Student: The target is a response regulator receiver domain-containing protein from Bacteroidota: MAEKITCLLIDDDLDDQEIFKLALQDVNDKVSFLTANDGAAGLQLLSTPENPMPHYIFLDLNMPRMGGKDCLAAIRNIPHLSDIPVIIYSTSSDPRDITETRSLGASDYIVKQFDINSLKDILAQYF

The starting binder is a nanobody: EVQLVESGGGLVQPGGSLRLSCAASGFSFSAYAMSWVRQAPGKGLEWVATIKPYGGSTDYVDSVKGRFTISRDNAKKSLYLQMNSLRAEDTAVYYCAASRWHAVRDPDYFDYRGQGTLVTVSS

Modelled complex:
Amino acid sequence: MAEKITCLLIDDDLDDQEIFKLALQDVNDKVSFLTANDGAAGLQLLSTPENPMPHYIFLDLNMPRMGGKDCLAAIRNIPHLSDIPVIIYSTSSDPRDITETRSLGASDYIVKQFDINSLKDILAQYF
Amino acid sequence: EVQLVESGGGLVQPGGSLRLSCAASGFSFSAYAMSWVRQAPGKGLEWVATIKPYGGSTDYVDSVKGRFTISRDNAKKSLYLQMNSLRAEDTAVYYCAASRWHAVRDPDYFDYRGQGTLVTVSS
Repeated sequence: MAEKITCLLIDDDLDDQEIFKLALQDVNDKVSFLTANDGAAGLQLLSTPENPMPHYIFLDLNMPRMGGKDCLAAIRNIPHLSDIPVIIYSTSSDPRDITETRSLGASDYIVKQFDINSLKDILAQYF
Repeated sequence: EVQLVESGGGLVQPGGSLRLSCAASGFSFSAYAMSWVRQAPGKGLEWVATIKPYGGSTDYVDSVKGRFTISRDNAKKSLYLQMNSLRAEDTAVYYCAASRWHAVRDPDYFDYRGQGTLVTVSS
């Protein structure tokens, strides 16, 4: 019996969350989708034992006040979370951001696609 | 302790087939991208193929497309490489590797790598 896949998106932009949700539902409507509006809320959700543990975390890099790099580092420092794939989902295509997030333990780096069909193609590789 | 143990290598004639296996332990196998890399005599490491976590998509170096198939069995914590239509240039030590970084074609970024299994294609 295949286990239900859970995806968490940590992103402060509600429009980006909605586009992601619509694309994900079209690719695989069996995936459980969770959101957090900032890094602190994401860490709280991940630290709450009653919540299902996500199979994938998609993490916005360019969040105000608390950047995604700090959130990534925190996730990687929590032992029971340290192997969960964390995929950066950011508007930045700067190679320095890609290199730094890889060094911090990111699993992949996706530059945000605002065309929903392009996003669906990317998500189909995971879901 | 993380272990990756390859098997299935050997001597084979050009045009032949081999199936490599990699038994994994000591880490969350299903959550890692798994790869085969190879090293020909006197050469550097060459990425061969990757399969994404949880049985996601696969990717191959161009020289093996259509001939090699990577697969995984997450319940058995095992990675496989079916190699068909083997050529002399496929002669190498083949390593099983694990990475949190999914899009890695650069072997310098693998988190774990096994001891390797030798494949010799005589021509």

How does it sit?

Tutor: Every structure and binding outcome here is a computed prediction, not a measurement. Numbering is sequential along each chain, not by an antibody scheme.

In CDR1, Ser28 and Tyr32 hydrogen-bond to target Asp83. CDR2 lies against target His55, Tyr56, Gln125 and Tyr126. In CDR3, Arg100 forms a salt bridge with target Asp83, Trp101 and Tyr109 rest on target Arg102, and His102 pairs backbones with target Ser107.

Student: How does mutating binder alanine 31 to glycine and tyrosine 109 to aspartate affect affinity?

Tutor: Predicted affinity increases, and this design becomes the reference. Where Tyr109 leaned on target Arg102, Asp109 forms a salt bridge, while position 31 still only grazes the target. Charge pairing plausibly helps, though neither mutation is tested alone.

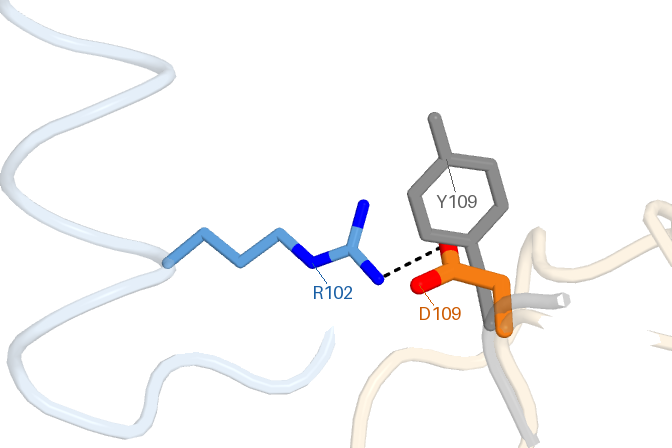
Tyrosine 109 to aspartate beside target Arg102, with the old binder overlaid on the new pose, the old side chain gray, the new orange and target residues blue. Here and below, any dashes link polar atoms that lie close in one sampled model; the description keeps to bonds found in a majority of the models.

Student: Is the design with tyrosine 54 to histidine and tryptophan 101 to tyrosine stronger or weaker than the reference?

Tutor: Much weaker, by prediction. The smaller rings reach less: position 54 loses target Glu3, Ile5 and Pro85, and position 101 loses target Ile98 and Ala106. Binder Arg100 also loses its salt bridge.

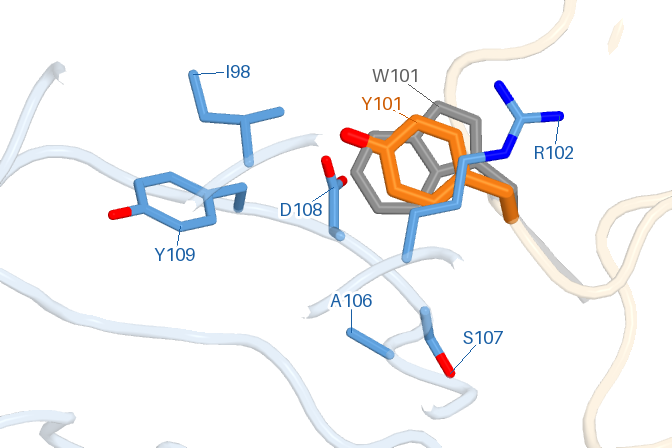
Tryptophan 101 to tyrosine near target Ile98, Arg102 and Ala106.

Student: Is tyrosine 54 to valine with tryptophan 101 to phenylalanine an upgrade or a downgrade?

Tutor: A large predicted downgrade. No reliable pose emerges, so I can only infer that shrinking both side chains removes too much packing.

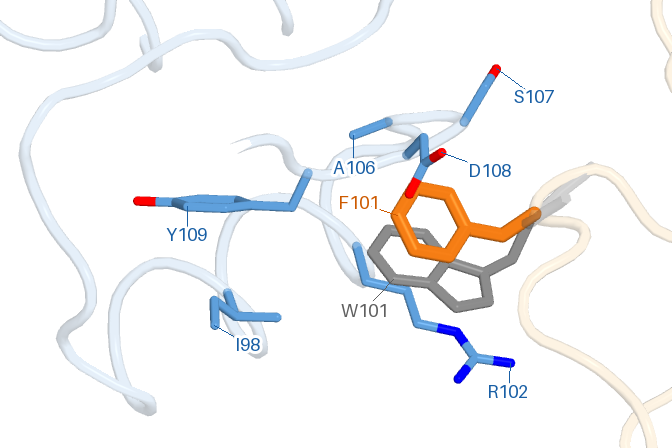
Tryptophan 101 to phenylalanine, overlaid on the earlier pose, near target Ile98 and Arg102.

Student: With glycine 56 to leucine and valine 104 to aspartate, does the binder become less sticky?

Tutor: Yes, it is predicted to be less sticky. Both positions previously just brushed the target. Now Leu56 meets target Phe127 and Asp104 forms a salt bridge with target Arg102. But binder Lys52 loses target Tyr126 and binder Trp101 loses target Ile98, which may outweigh those gains.

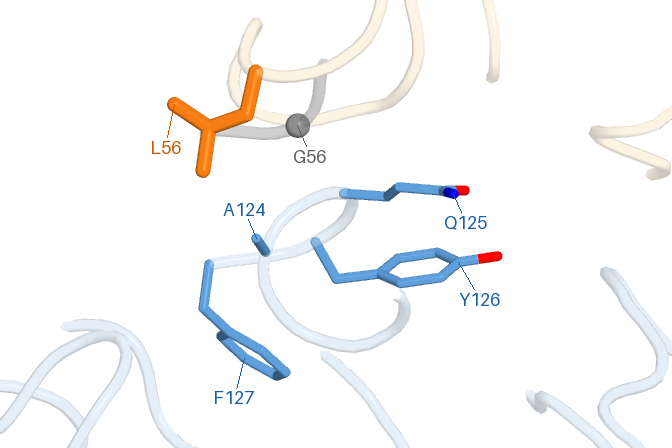
Glycine 56 to leucine near target Gln125, Tyr126 and Phe127.

Student: With glycine 31 to proline and arginine 100 to leucine, would the complex be more or less stable?

Tutor: Far less stable in the prediction, with no dependable pose. Leucine cannot reproduce arginine's salt bridge to target Asp83 or its hydrogen bond to the target Ser82 backbone. Proline might also strain CDR1.

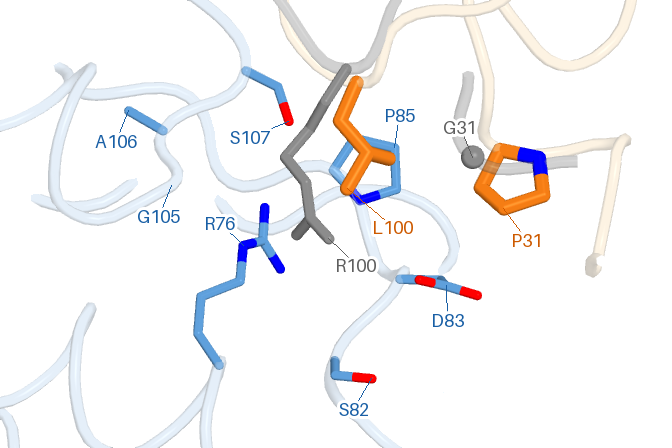
Arginine 100 to leucine and glycine 31 to proline near target Arg76, Ser82 and Asp83.

Student: Does tyrosine 32 to isoleucine favor binding or disfavor it?

Tutor: It strongly disfavors predicted binding, leaving the binder's placement uncertain. In the reference, Tyr32 only skims target Asp83, so contacts don't explain this. Perhaps the ring supports the binder's loops.

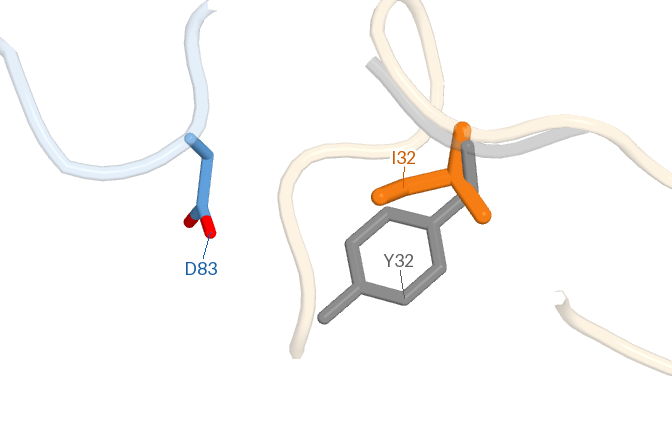
Tyrosine 32 to isoleucine, overlaid on the earlier pose, beside target Asp83.

Student: What does histidine 102 to leucine do to affinity?

Tutor: Computed affinity increases, making this the reference. Leu102 keeps the backbone hydrogen bond to target Ser107 but gives up target Pro85, which binder Pro53 now touches. A backbone bond to target Tyr56 passes from binder Pro53 to Tyr54, and binder Trp101 gains target Tyr109. The site may prefer a less polar side chain.

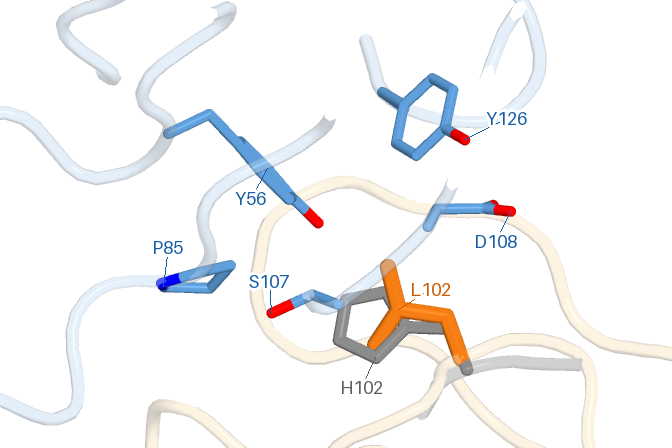
Histidine 102 to leucine among target Tyr56, Pro85 and Ser107.

Student: Do glycine 55 to phenylalanine and glycine 56 to arginine make a stronger or weaker binder?

Tutor: A far weaker one, as modelled. Neither new side chain finds a lasting contact, binder Lys52 loses target Tyr126, and binder Tyr54 loses its backbone bond to target Tyr56. The loop may need glycine's flexibility.

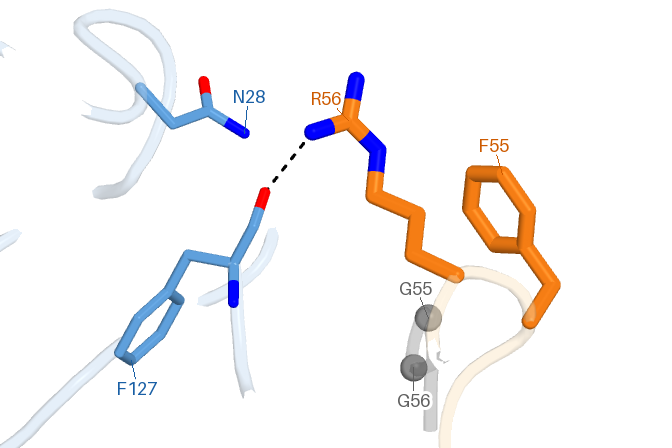
Glycine 55 to phenylalanine and glycine 56 to arginine near target Asn28 and Phe127, with the old binder overlaid on the new pose.

Student: Is serine 28 to arginine an upgrade or a downgrade?

Tutor: A predicted downgrade. Serine simply rested against target Asp83, whereas arginine adds a salt bridge there and hydrogen bonds to target Ser82 and the Pro79 backbone. Those extra contacts leave the decline unexplained.

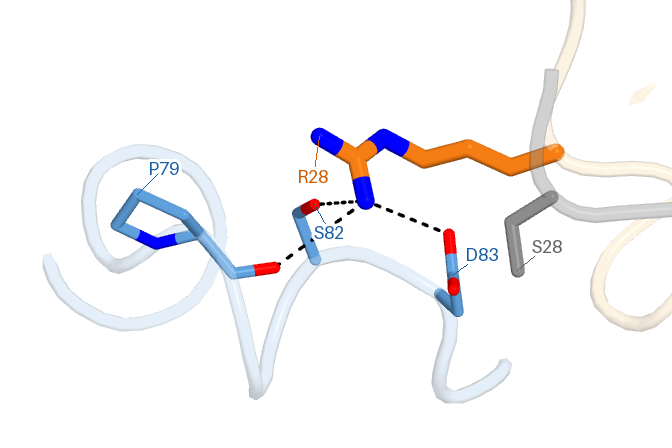
Serine 28 to arginine beside target Pro79, Ser82 and Asp83.

Student: With tryptophan 101 to tyrosine and leucine 102 to phenylalanine, does the binder become less sticky?

Tutor: No, it is expected to be stickier, and both mutations join the reference. Leu102 touched only target Ser107. Phe102 keeps that backbone bond and also reaches target Tyr56, Pro85, Asp108 and Tyr126, while Tyr101 covers less than tryptophan did. A phenyl ring suits those aromatic and proline neighbors and may drive the gain, though the mutations aren't separated.

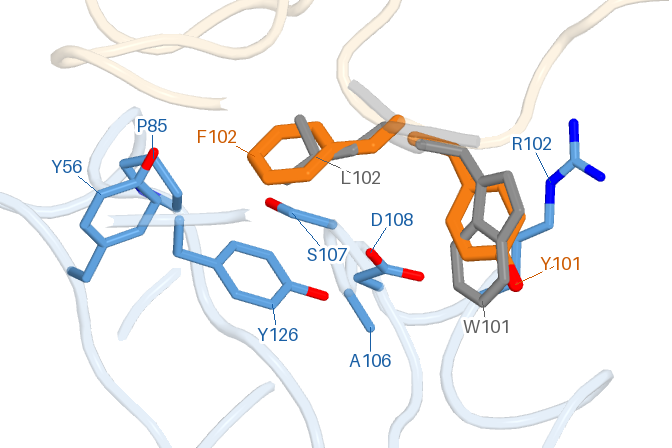
Tryptophan 101 to tyrosine and leucine 102 to phenylalanine among target Tyr56, Pro85, Arg102 and Tyr126.

Student: Would aspartate 109 to glutamate make the complex more or less stable?

Tutor: About equally stable, by prediction, so Asp109 stays. In this reference it only grazes target Arg102. The longer glutamate makes a salt bridge there, without evident benefit.

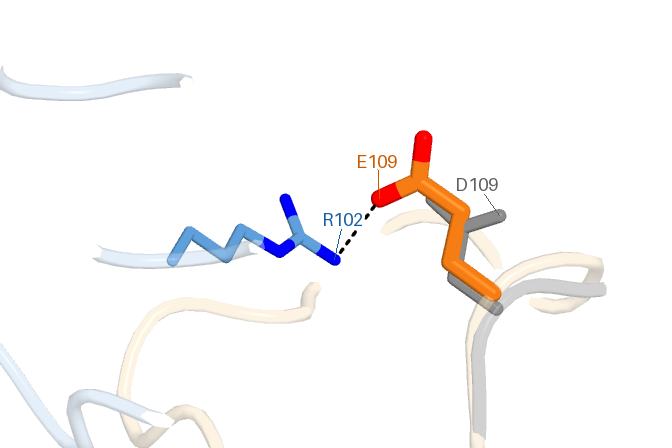
Aspartate 109 to glutamate beside target Arg102.

Student: Does arginine 100 to tyrosine with aspartate 109 to asparagine favor binding?

Tutor: It disfavors modelled binding. Tyr100 replaces a like-charge encounter with target Arg76 by a hydrogen bond, but forfeits the salt bridge to target Asp83. Asn109 holds no steady contact. Removing the two charges may cost more than the new bonds return.

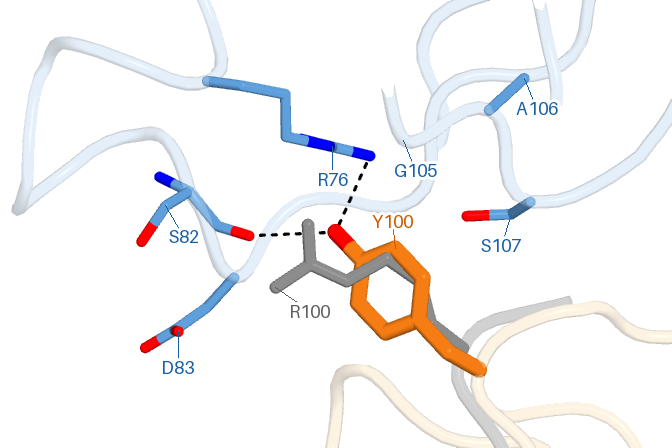
Arginine 100 to tyrosine near target Arg76, Ser82 and Asp83.

Student: How does tyrosine 54 to valine alone affect affinity?

Tutor: Predicted affinity decreases. Valine still touches target Ile5, His55 and Tyr56, but presumably covers them less fully than a ring. Binder Ser57 also loses its backbone pairing with target Gln125.

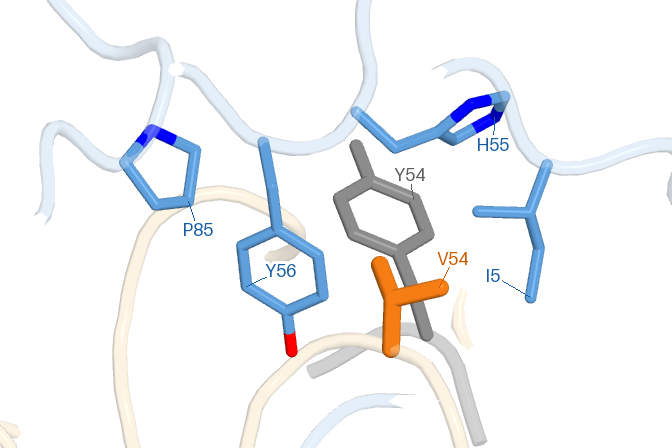
Tyrosine 54 to valine against target Ile5, His55 and Tyr56.

Student: Is the design with lysine 52 to asparagine and proline 53 to alanine stronger or weaker?

Tutor: Much weaker in the prediction, with no trustworthy pose. In the reference, Lys52 lies against target Tyr126 and the Pro53 backbone bonds to target Tyr56. Shortening one and loosening the other may unsettle CDR2.

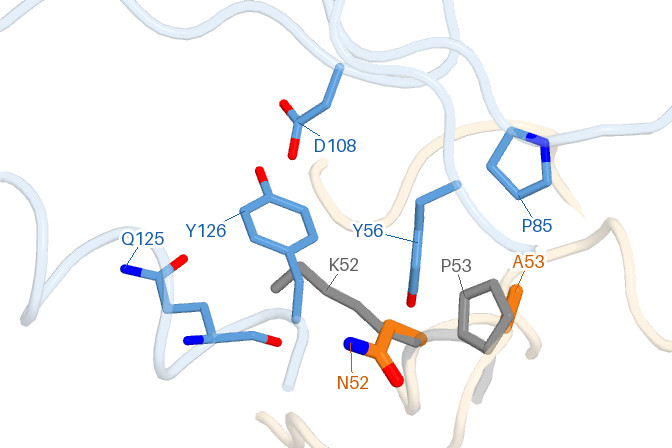
Lysine 52 to asparagine and proline 53 to alanine, overlaid on the earlier pose, near target Tyr56 and Tyr126.

Student: Is phenylalanine 102 to glutamine an upgrade or a downgrade?

Tutor: A steep predicted downgrade. Glutamine keeps the backbone bond to target Ser107 but loses target Tyr56, Pro85, Asp108 and Tyr126. This single mutation suggests that the ring's packing matters greatly.

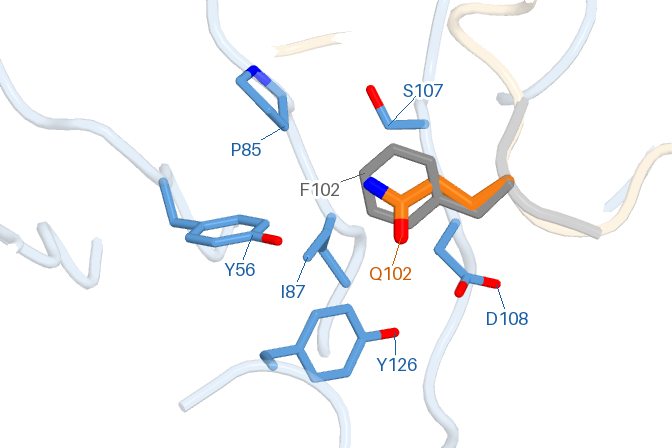
Phenylalanine 102 to glutamine among target Tyr56, Pro85, Ser107 and Tyr126.

Student: With arginine 100 to threonine and phenylalanine 102 to tyrosine, does the binder become less sticky?

Tutor: Yes, far less sticky, as computed. Thr100 loses the salt bridge to target Asp83 and the packing against target Arg76 and Gly105. Tyr102 keeps most ring contacts, trading target Pro85 for Ile87. Losing arginine seems the likelier cause, but burying a hydroxyl could also hurt.

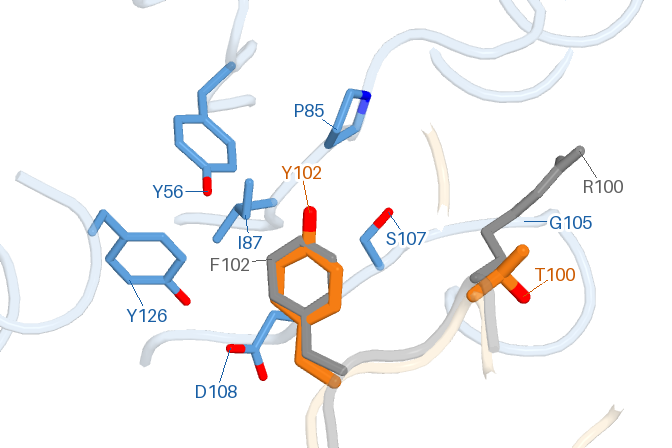
Phenylalanine 102 to tyrosine and arginine 100 to threonine near target Tyr56, Ile87 and Gly105.

Student: Which design is best overall?

Tutor: The one carrying Gly31, Tyr101, Phe102 and Asp109. It is predicted to bind far better than the start, with a confidently modelled interface.

Its sequence is: EVQLVESGGGLVQPGGSLRLSCAASGFSFSGYAMSWVRQAPGKGLEWVATIKPYGGSTDYVDSVKGRFTISRDNAKKSLYLQMNSLRAEDTAVYYCAASRYFAVRDPDDFDYRGQGTLVTVSS

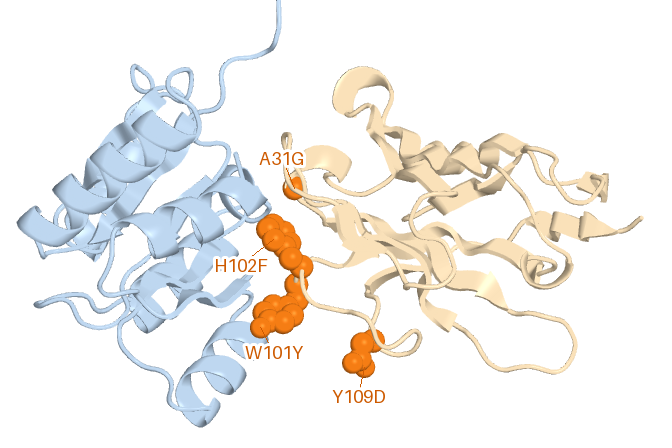
The whole final complex, with the target pale blue, the binder pale orange and side chains that differ from the start as orange spheres.

Student: What does this target want from a binder?

Tutor: The predictions favor a nonpolar ring at binder position 102, set against target Tyr56, Pro85 and Tyr126, with its backbone bonded to target Ser107. They favor arginine at binder position 100, facing target Asp83. Tyrosine serves at binder position 101 alongside Phe102, and either acidic residue serves at 109, near target Arg102.

In the binder's other loops, they favor keeping Tyr32, Tyr54, the Lys52 and Pro53 pair, and the glycines at 55 and 56. They argue against shrinking Tyr54, crowding that glycine turn, placing glutamine at 102, or adding charges just to make salt bridges, since extra contacts alone don't ensure better predicted binding.